Mutations in a nanobody designed against a Burkholderiales DUF7674 protein

The target is a DUF7674 domain-containing protein from Burkholderiales, possibly a single domain of it: MIEQNQVMPLLLQACPSFEEDWLAHLAEYGDEPLLYVIAGDLARHLLMLHRAGRDQELIPVVGAIEHMHVEGSLWVKEFATIGILEGVQNVWAHDRASLNEFEQMLGPESRRWWLGLNDFWDGKTAQVLPSA

The starting nanobody, numbered sequentially like the target, is: QVQLVESGGGLVQAGDSLTLSCAASGRTISDYGMGWFRQHPGKEREFVASIRHNPDNTYYADSVKGRFTISRDDVKNMVYLQMNSLKPEDTAVYYCAAGSLLYPLLTPEDYDYWGQGTQVTVSS

This is the structural model for those sequences.
Amino acid sequence: MIEQNQVMPLLLQACPSFEEDWLAHLAEYGDEPLLYVIAGDLARHLLMLHRAGRDQELIPVVGAIEHMHVEGSLWVKEFATIGILEGVQNVWAHDRASLNEFEQMLGPESRRWWLGLNDFWDGKTAQVLPSA
Amino acid sequence: QVQLVESGGGLVQAGDSLTLSCAASGRTISDYGMGWFRQHPGKEREFVASIRHNPDNTYYADSVKGRFTISRDDVKNMVYLQMNSLKPEDTAVYYCAAGSLLYPLLTPEDYDYWGQGTQVTVSS
Repeated sequence: MIEQNQVMPLLLQACPSFEEDWLAHLAEYGDEPLLYVIAGDLARHLLMLHRAGRDQELIPVVGAIEHMHVEGSLWVKEFATIGILEGVQNVWAHDRASLNEFEQMLGPESRRWWLGLNDFWDGKTAQVLPSA
Repeated sequence: QVQLVESGGGLVQAGDSLTLSCAASGRTISDYGMGWFRQHPGKEREFVASIRHNPDNTYYADSVKGRFTISRDDVKNMVYLQMNSLKPEDTAVYYCAAGSLLYPLLTPEDYDYWGQGTQVTVSS
């Protein structure tokens, strides 16, 4: 099971180019990192990589997100969904083609959560749950 | 878990402003949605405002919209309710609450952690 303290090591291993943003976050927030702020920064970094034609670097990140959805604690699954996936939806909102491409890269469990997140915001469910 | 302590309540005149504070401890609030509820005598707690992890993602009851502003400071582990143009109808015990972002955070059932409450009394 992936616990909260393993999330950042997993993400940095998957996306080494994000390390600079992570170090900047630690310099600002010290011993109490704000993971939901980091998730927004990650979503922005992934869009930059995508627009720079560096989709090969997104593949391990999507794999890490899938790993968190499959093997994560409840907190980790929530963070992967509300922090990372919703963060991508919000940051990439004005680029529908890119957003559709990101969705197509998702593994099967992450895709269930992505669709569940959409259902929740569309008012179809009372809670964010992975789609059946 | 999360412990929540409200402060800043008191007796004010109609038309006055007041700021409520909610100090959180035990865990950071950065991964929670936060809300304010109020309870008039003999009634159930009613929704006042909520704020998700994105501080621009805020919701208000119609009765307070335009007069109240919810905000959060995740570094200080604080949530605030700025109350302007107070009316006698705003008299209530105000509660701070924290809950999972997997829920809409619009009803008391969406929240897991609650403060003890702070009294606000608005005289005419």

All structures and outcomes here are computed predictions rather than measurements.

The first mutant changes H to N at position 53 and Y to K at position 59, both in the nanobody's CDR2. H53 rests against target Y36, while Y59 grazes target W121. The mutant scores far below the parent (the best design so far), which is retained. No reliable complex is predicted. Losing ring contacts may matter, but the two mutations cannot be separated.

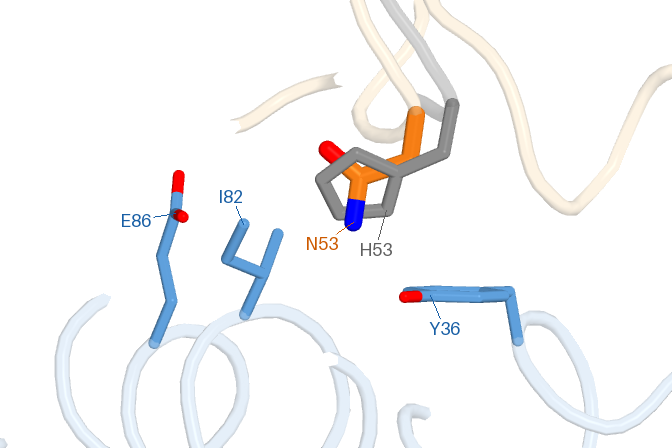
H to N at position 53 near target Y36, I82 and E86, with the old side chain gray, the new one orange and target residues blue. Each close-up shows one of several predicted models, with close polar atoms joined by dashes; some don't hold up in repeat predictions, and the text doesn't count them.

In CDR1, D to Y at position 31 replaces a residue that touches target Y36 and W75 and hydrogen-bonds to the latter. By the score, the mutant is greatly inferior, and its placement is uncertain. A bulky ring may not fit where the short acid sits.

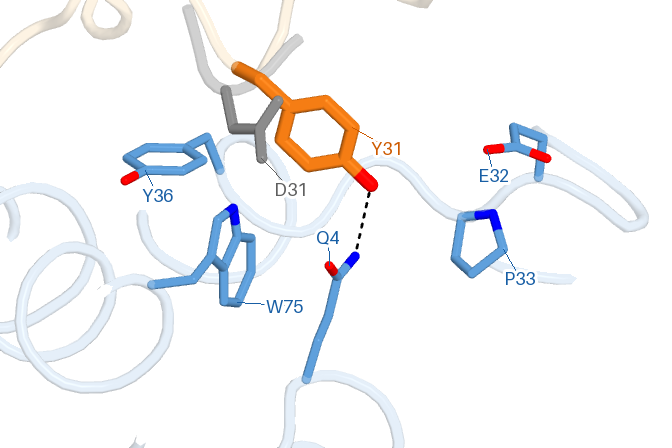
D to Y at position 31, with target Q4, Y36 and W75.

L to R at position 102 alters a CDR3 residue that contacts target E78 and I82 and forms a backbone-to-backbone hydrogen bond with target V128. This mutant scores above the parent and replaces it. R102 keeps the backbone bond, touches target Q127 and makes a salt bridge with E78, so charge pairing may help. Elsewhere, binder H53 gains a hydrogen bond to the target I82 backbone, while binder D31 leaves target W75.

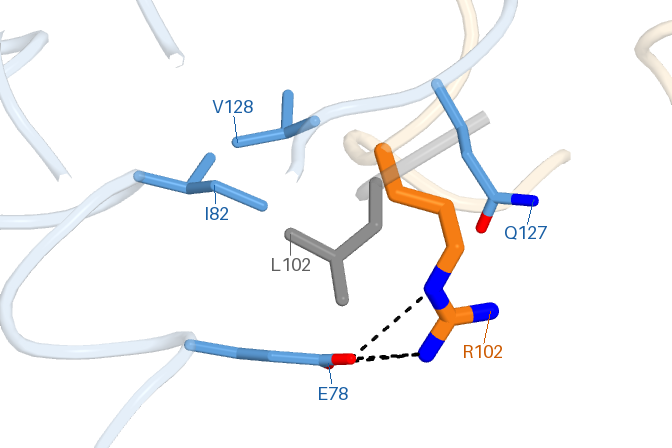
L to R at position 102, with target E78, I82, Q127 and V128.

Next, S to Y at position 30 is paired with N to Y at position 57. S30 lies against target L34, and N57 hydrogen-bonds to target E86. The pair scores far below the parent and yields no dependable binding mode. Either ring could crowd a site that held a small polar residue.

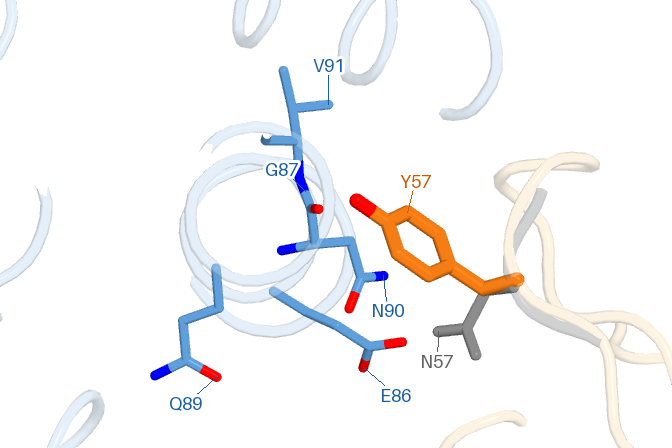
N to Y at position 57, laid onto the parent's pose, with target E86, G87 and N90.

L to G at position 101 removes a CDR3 side chain nestled against target Y36 and I82. The result is far inferior by the score. Glycine only skims target E78, I82 and V128, and CDR1 loses its contacts with target L34 and Y36. Hydrophobic bulk here probably helps seat the neighboring loop too.

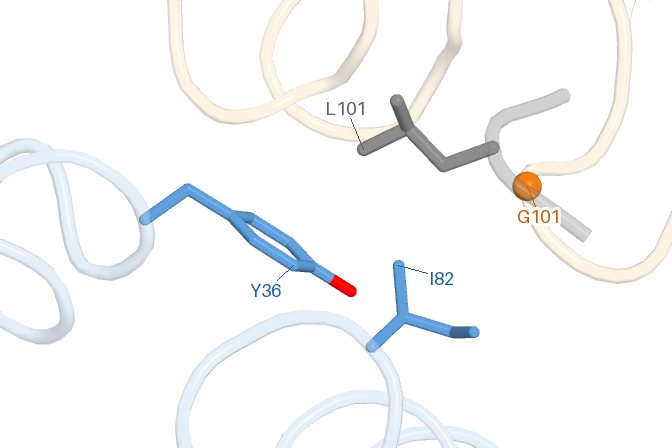
L to G at position 101, with target Y36 and I82.

Another mutant combines N to T at position 54 with L to I at position 101. N54 brushes target N90, and L101 meets target Y36 and I82. It scores well below the parent, with no trustworthy docking. Both new residues branch close to the backbone, which might strain their loops, though neither is tested alone.

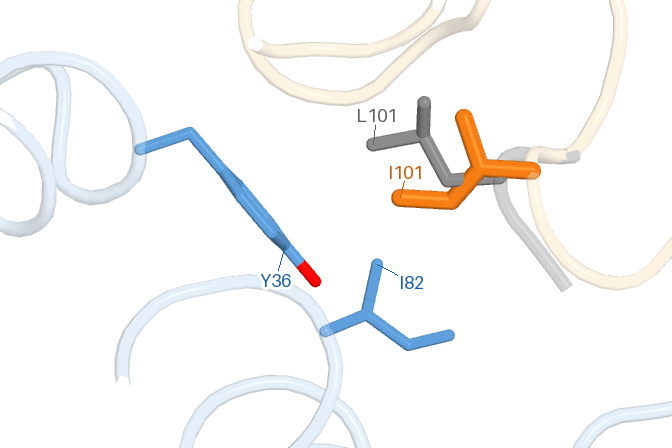
L to I at position 101, with target Y36 and I82.

D to M at position 31 changes a residue now resting only on target Y36. This mutant scores far below the parent, and its position on the target is unresolved. Together with the tyrosine result, this suggests that the site prefers a short or acidic side chain.

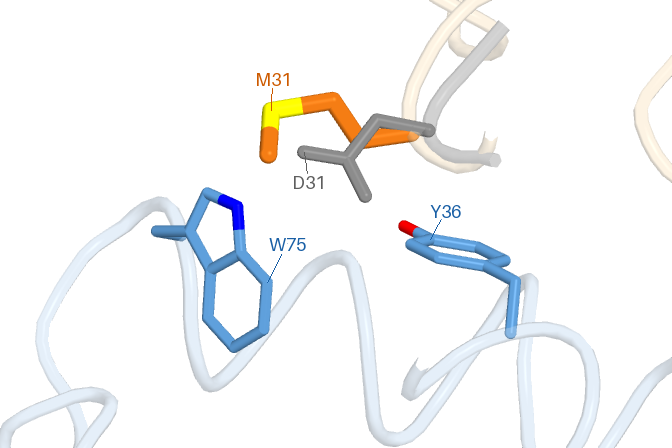
D to M at position 31, with target Y36 and W75.

In CDR3, P to R at position 104 replaces a contact with target F120. The mutant is superior by the score and becomes the parent. R104 lies along target F120 and W121 and hydrogen-bonds to the backbone of target F120 and T125. Arginine likely suits this helix end because its long stem can cover aromatic rings while its tip reaches exposed carbonyls.

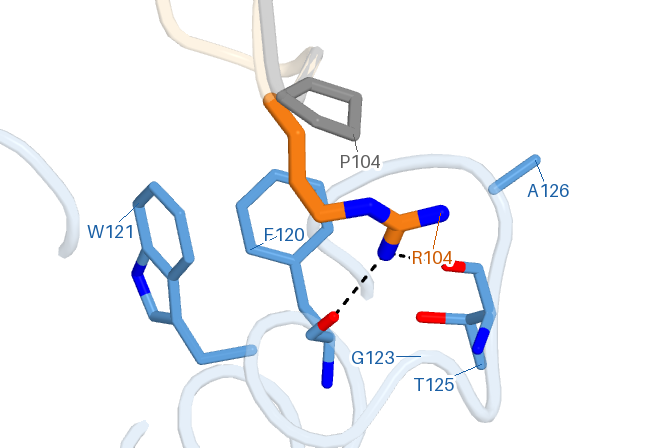
P to R at position 104, with target F120, W121 and T125.

R to S at position 52 shortens a CDR2 residue that leans on target W121 and E86 and now forms a salt bridge with the latter. The mutant scores far below the parent, and no convincing complex emerges. Serine presumably lacks the reach for either partner.

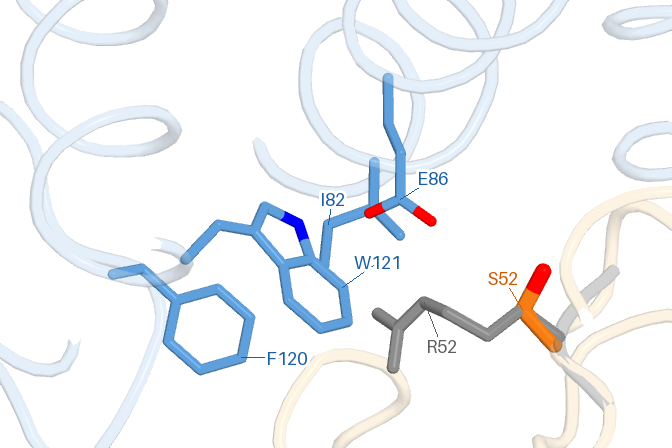
R to S at position 52, laid onto the parent's pose, with target E86, F120 and W121.

R to K at position 104 keeps the charge of the residue that touches target F120 and W121 and bonds to the F120 and T125 backbone. By the score it is inferior to the parent. Lysine retains the aromatic contacts and the F120 bond but misses T125. Arginine's broader tip seems better at bridging both sites.

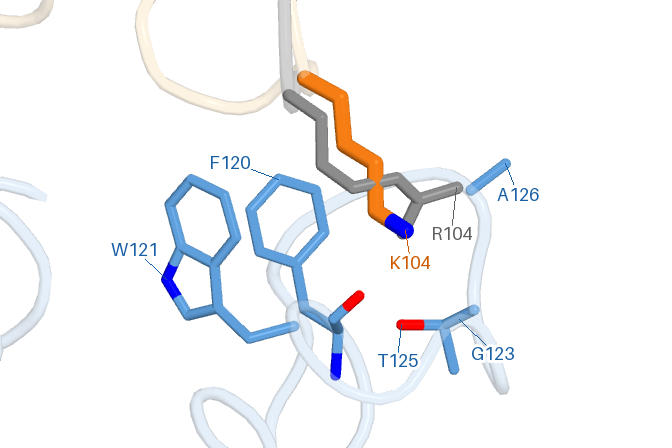
R to K at position 104, with target F120, W121 and T125.

R to A at position 102 trims the side chain that pairs with target E78 and touches target Q127. This mutant scores above the parent and is carried forward. A102 keeps only the backbone bond to target V128. Binder Y103 regains a hydrogen bond to Q127, while binder R52 loses its salt bridge to target E86. The contacts do not readily explain the gain, but both salt bridges appear dispensable in this setting.

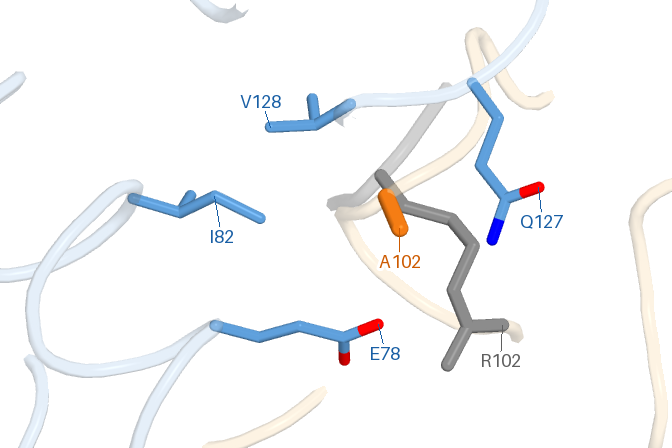
R to A at position 102, with target E78, I82, Q127 and V128.

S to T at position 30 is then made with R to L at position 104. S30 touches target L34, while R104 lies on target F120 and bonds to the F120 and T125 backbone. The combination is far inferior by the score. T30 and L104 still meet L34 and F120, respectively, but leucine cannot make arginine's hydrogen bonds. That loss fits the lysine result, although threonine may contribute.

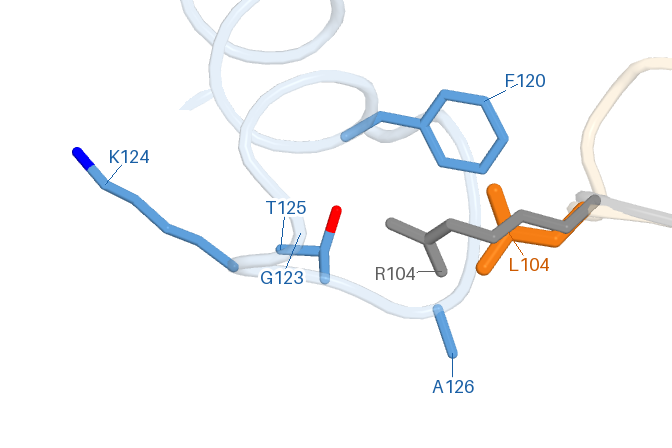
R to L at position 104, with target F120, T125 and A126.

R to Y at position 52 alters a residue that, in this parent, rests only on target W121. The mutant scores far below the parent. Tyrosine still contacts W121, but binder R104 gains contact with target A126 and loses its bond to target T125. The ring may disturb that neighbor, and touching W121 is apparently not enough.

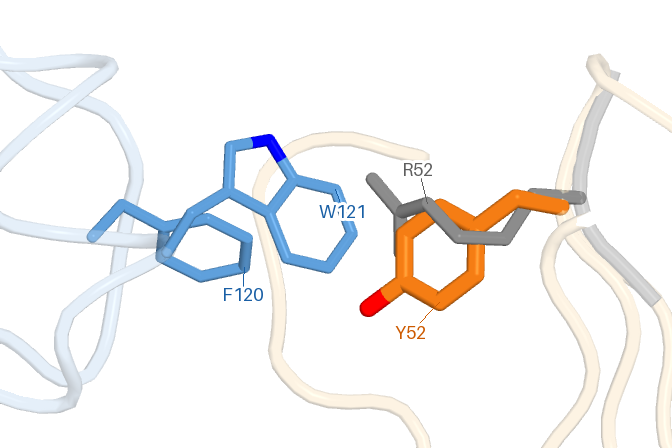
R to Y at position 52, with target F120 and W121.

L to M at position 101 is combined with A to R at position 102. L101 sits against target Y36 and I82, and A102 bonds through its backbone to target V128. The double mutant scores above the parent and succeeds it. Those contacts persist, binder R102 and R52 again form salt bridges with target E78 and E86, and binder H53 gains a hydrogen bond to the Y36 backbone. Only M101 distinguishes this design from the earlier, lower-scoring one with R102 and R104, suggesting that flexible methionine fits the hydrophobic patch better.

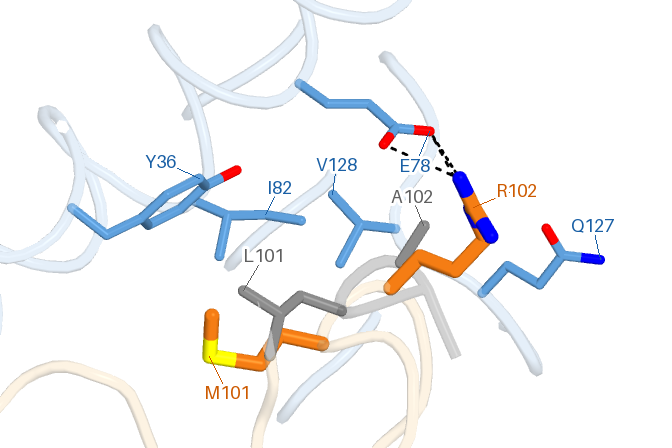
L to M at position 101 and A to R at position 102, with target Y36, E78, I82 and V128.

M to L at position 101 is paired with Y to F at position 103. M101 contacts target Y36 and I82, and Y103 lies against target Q127. By the score, the mutant is markedly inferior. Both new residues keep those partners, but binder H53 trades its backbone bond to Y36 for one to target G83. Either the leucine or the missing hydroxyl could be responsible.

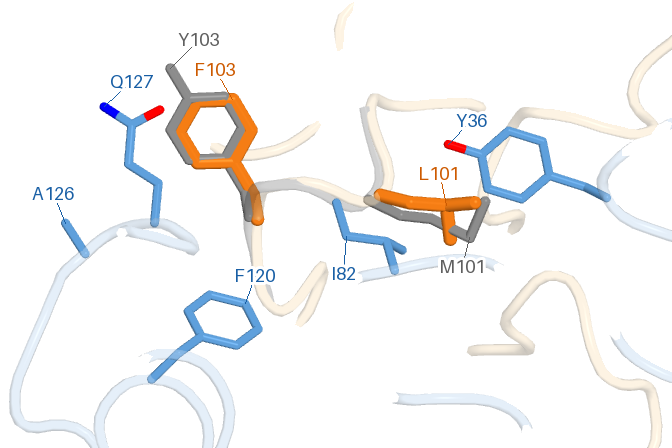
M to L at position 101 and Y to F at position 103, with target Y36, I82 and Q127.

M to P at position 101 again changes the residue spanning target Y36 and I82. It scores far below the parent. Proline reaches only I82, binder H53 loses its bond to the Y36 backbone, and binder N54 leaves target N90. The ring is probably too short and rigid to fill the site.

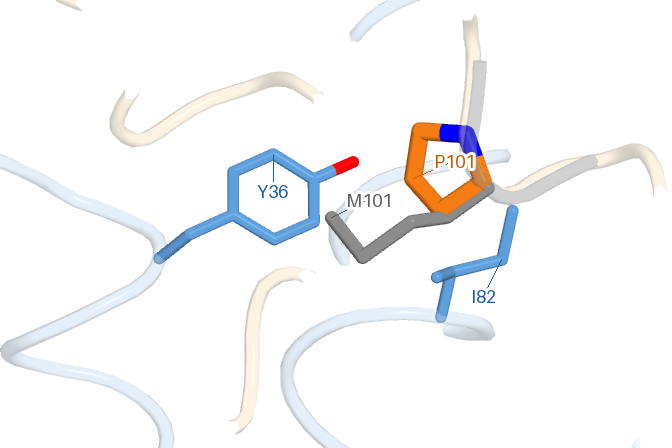
M to P at position 101, with target Y36 and I82.

R to K at position 52 conserves the charge of the residue that pairs with target E86 and rests on target W121. The score falls far below the parent's. Lysine loses both partners and merely grazes target F120, while CDR1 loses contacts with target L34 and Y36. Given the serine and tyrosine results, arginine's length and flat tip seem to matter beyond its charge.

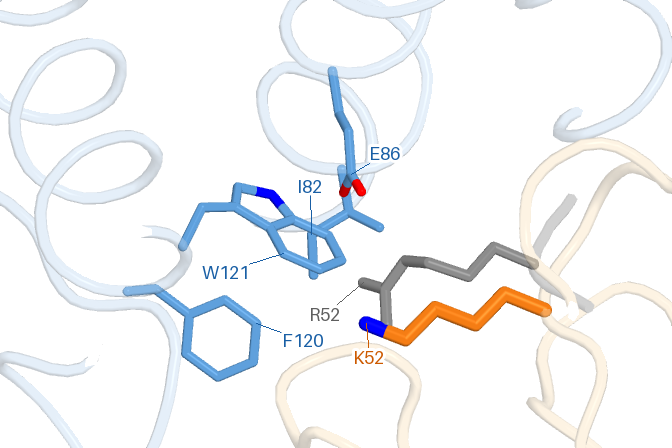
R to K at position 52, with target E86, F120 and W121.

The best design carries L to M at position 101, L to R at position 102 and P to R at position 104. It scores far above the start and has a confidently predicted interface: QVQLVESGGGLVQAGDSLTLSCAASGRTISDYGMGWFRQHPGKEREFVASIRHNPDNTYYADSVKGRFTISRDDVKNMVYLQMNSLKPEDTAVYYCAAGSMRYRLLTPEDYDYWGQGTQVTVSS

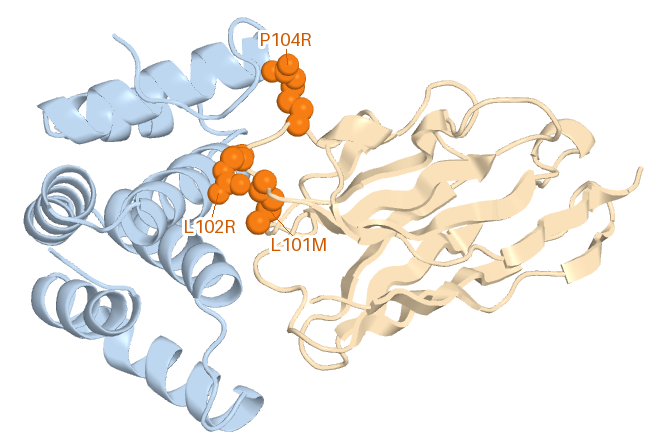
The final complex, with the target pale blue, the nanobody pale orange and the side chains that differ from the start as orange spheres.

For this target, the predictions favor a long, flexible hydrophobic residue at binder position 101, covering target Y36 and I82. They favor arginine at 52, beside target E86 and W121, and at 104, where it lies on target F120 and W121 and bonds to the F120 and T125 backbone. Position 102 keeps its backbone bond to target V128 with leucine, alanine or arginine, so the salt bridge to target E78 looks optional. Binder D31 is best kept against target Y36. H53, N57 and Y103 also contact the target, but were changed only in double mutants, so their individual value is less certain.

The predictions disfavor larger, uncharged residues at 31, glycine or proline at 101, serine or tyrosine at 52, and lysine as a stand-in for arginine at 52 or 104.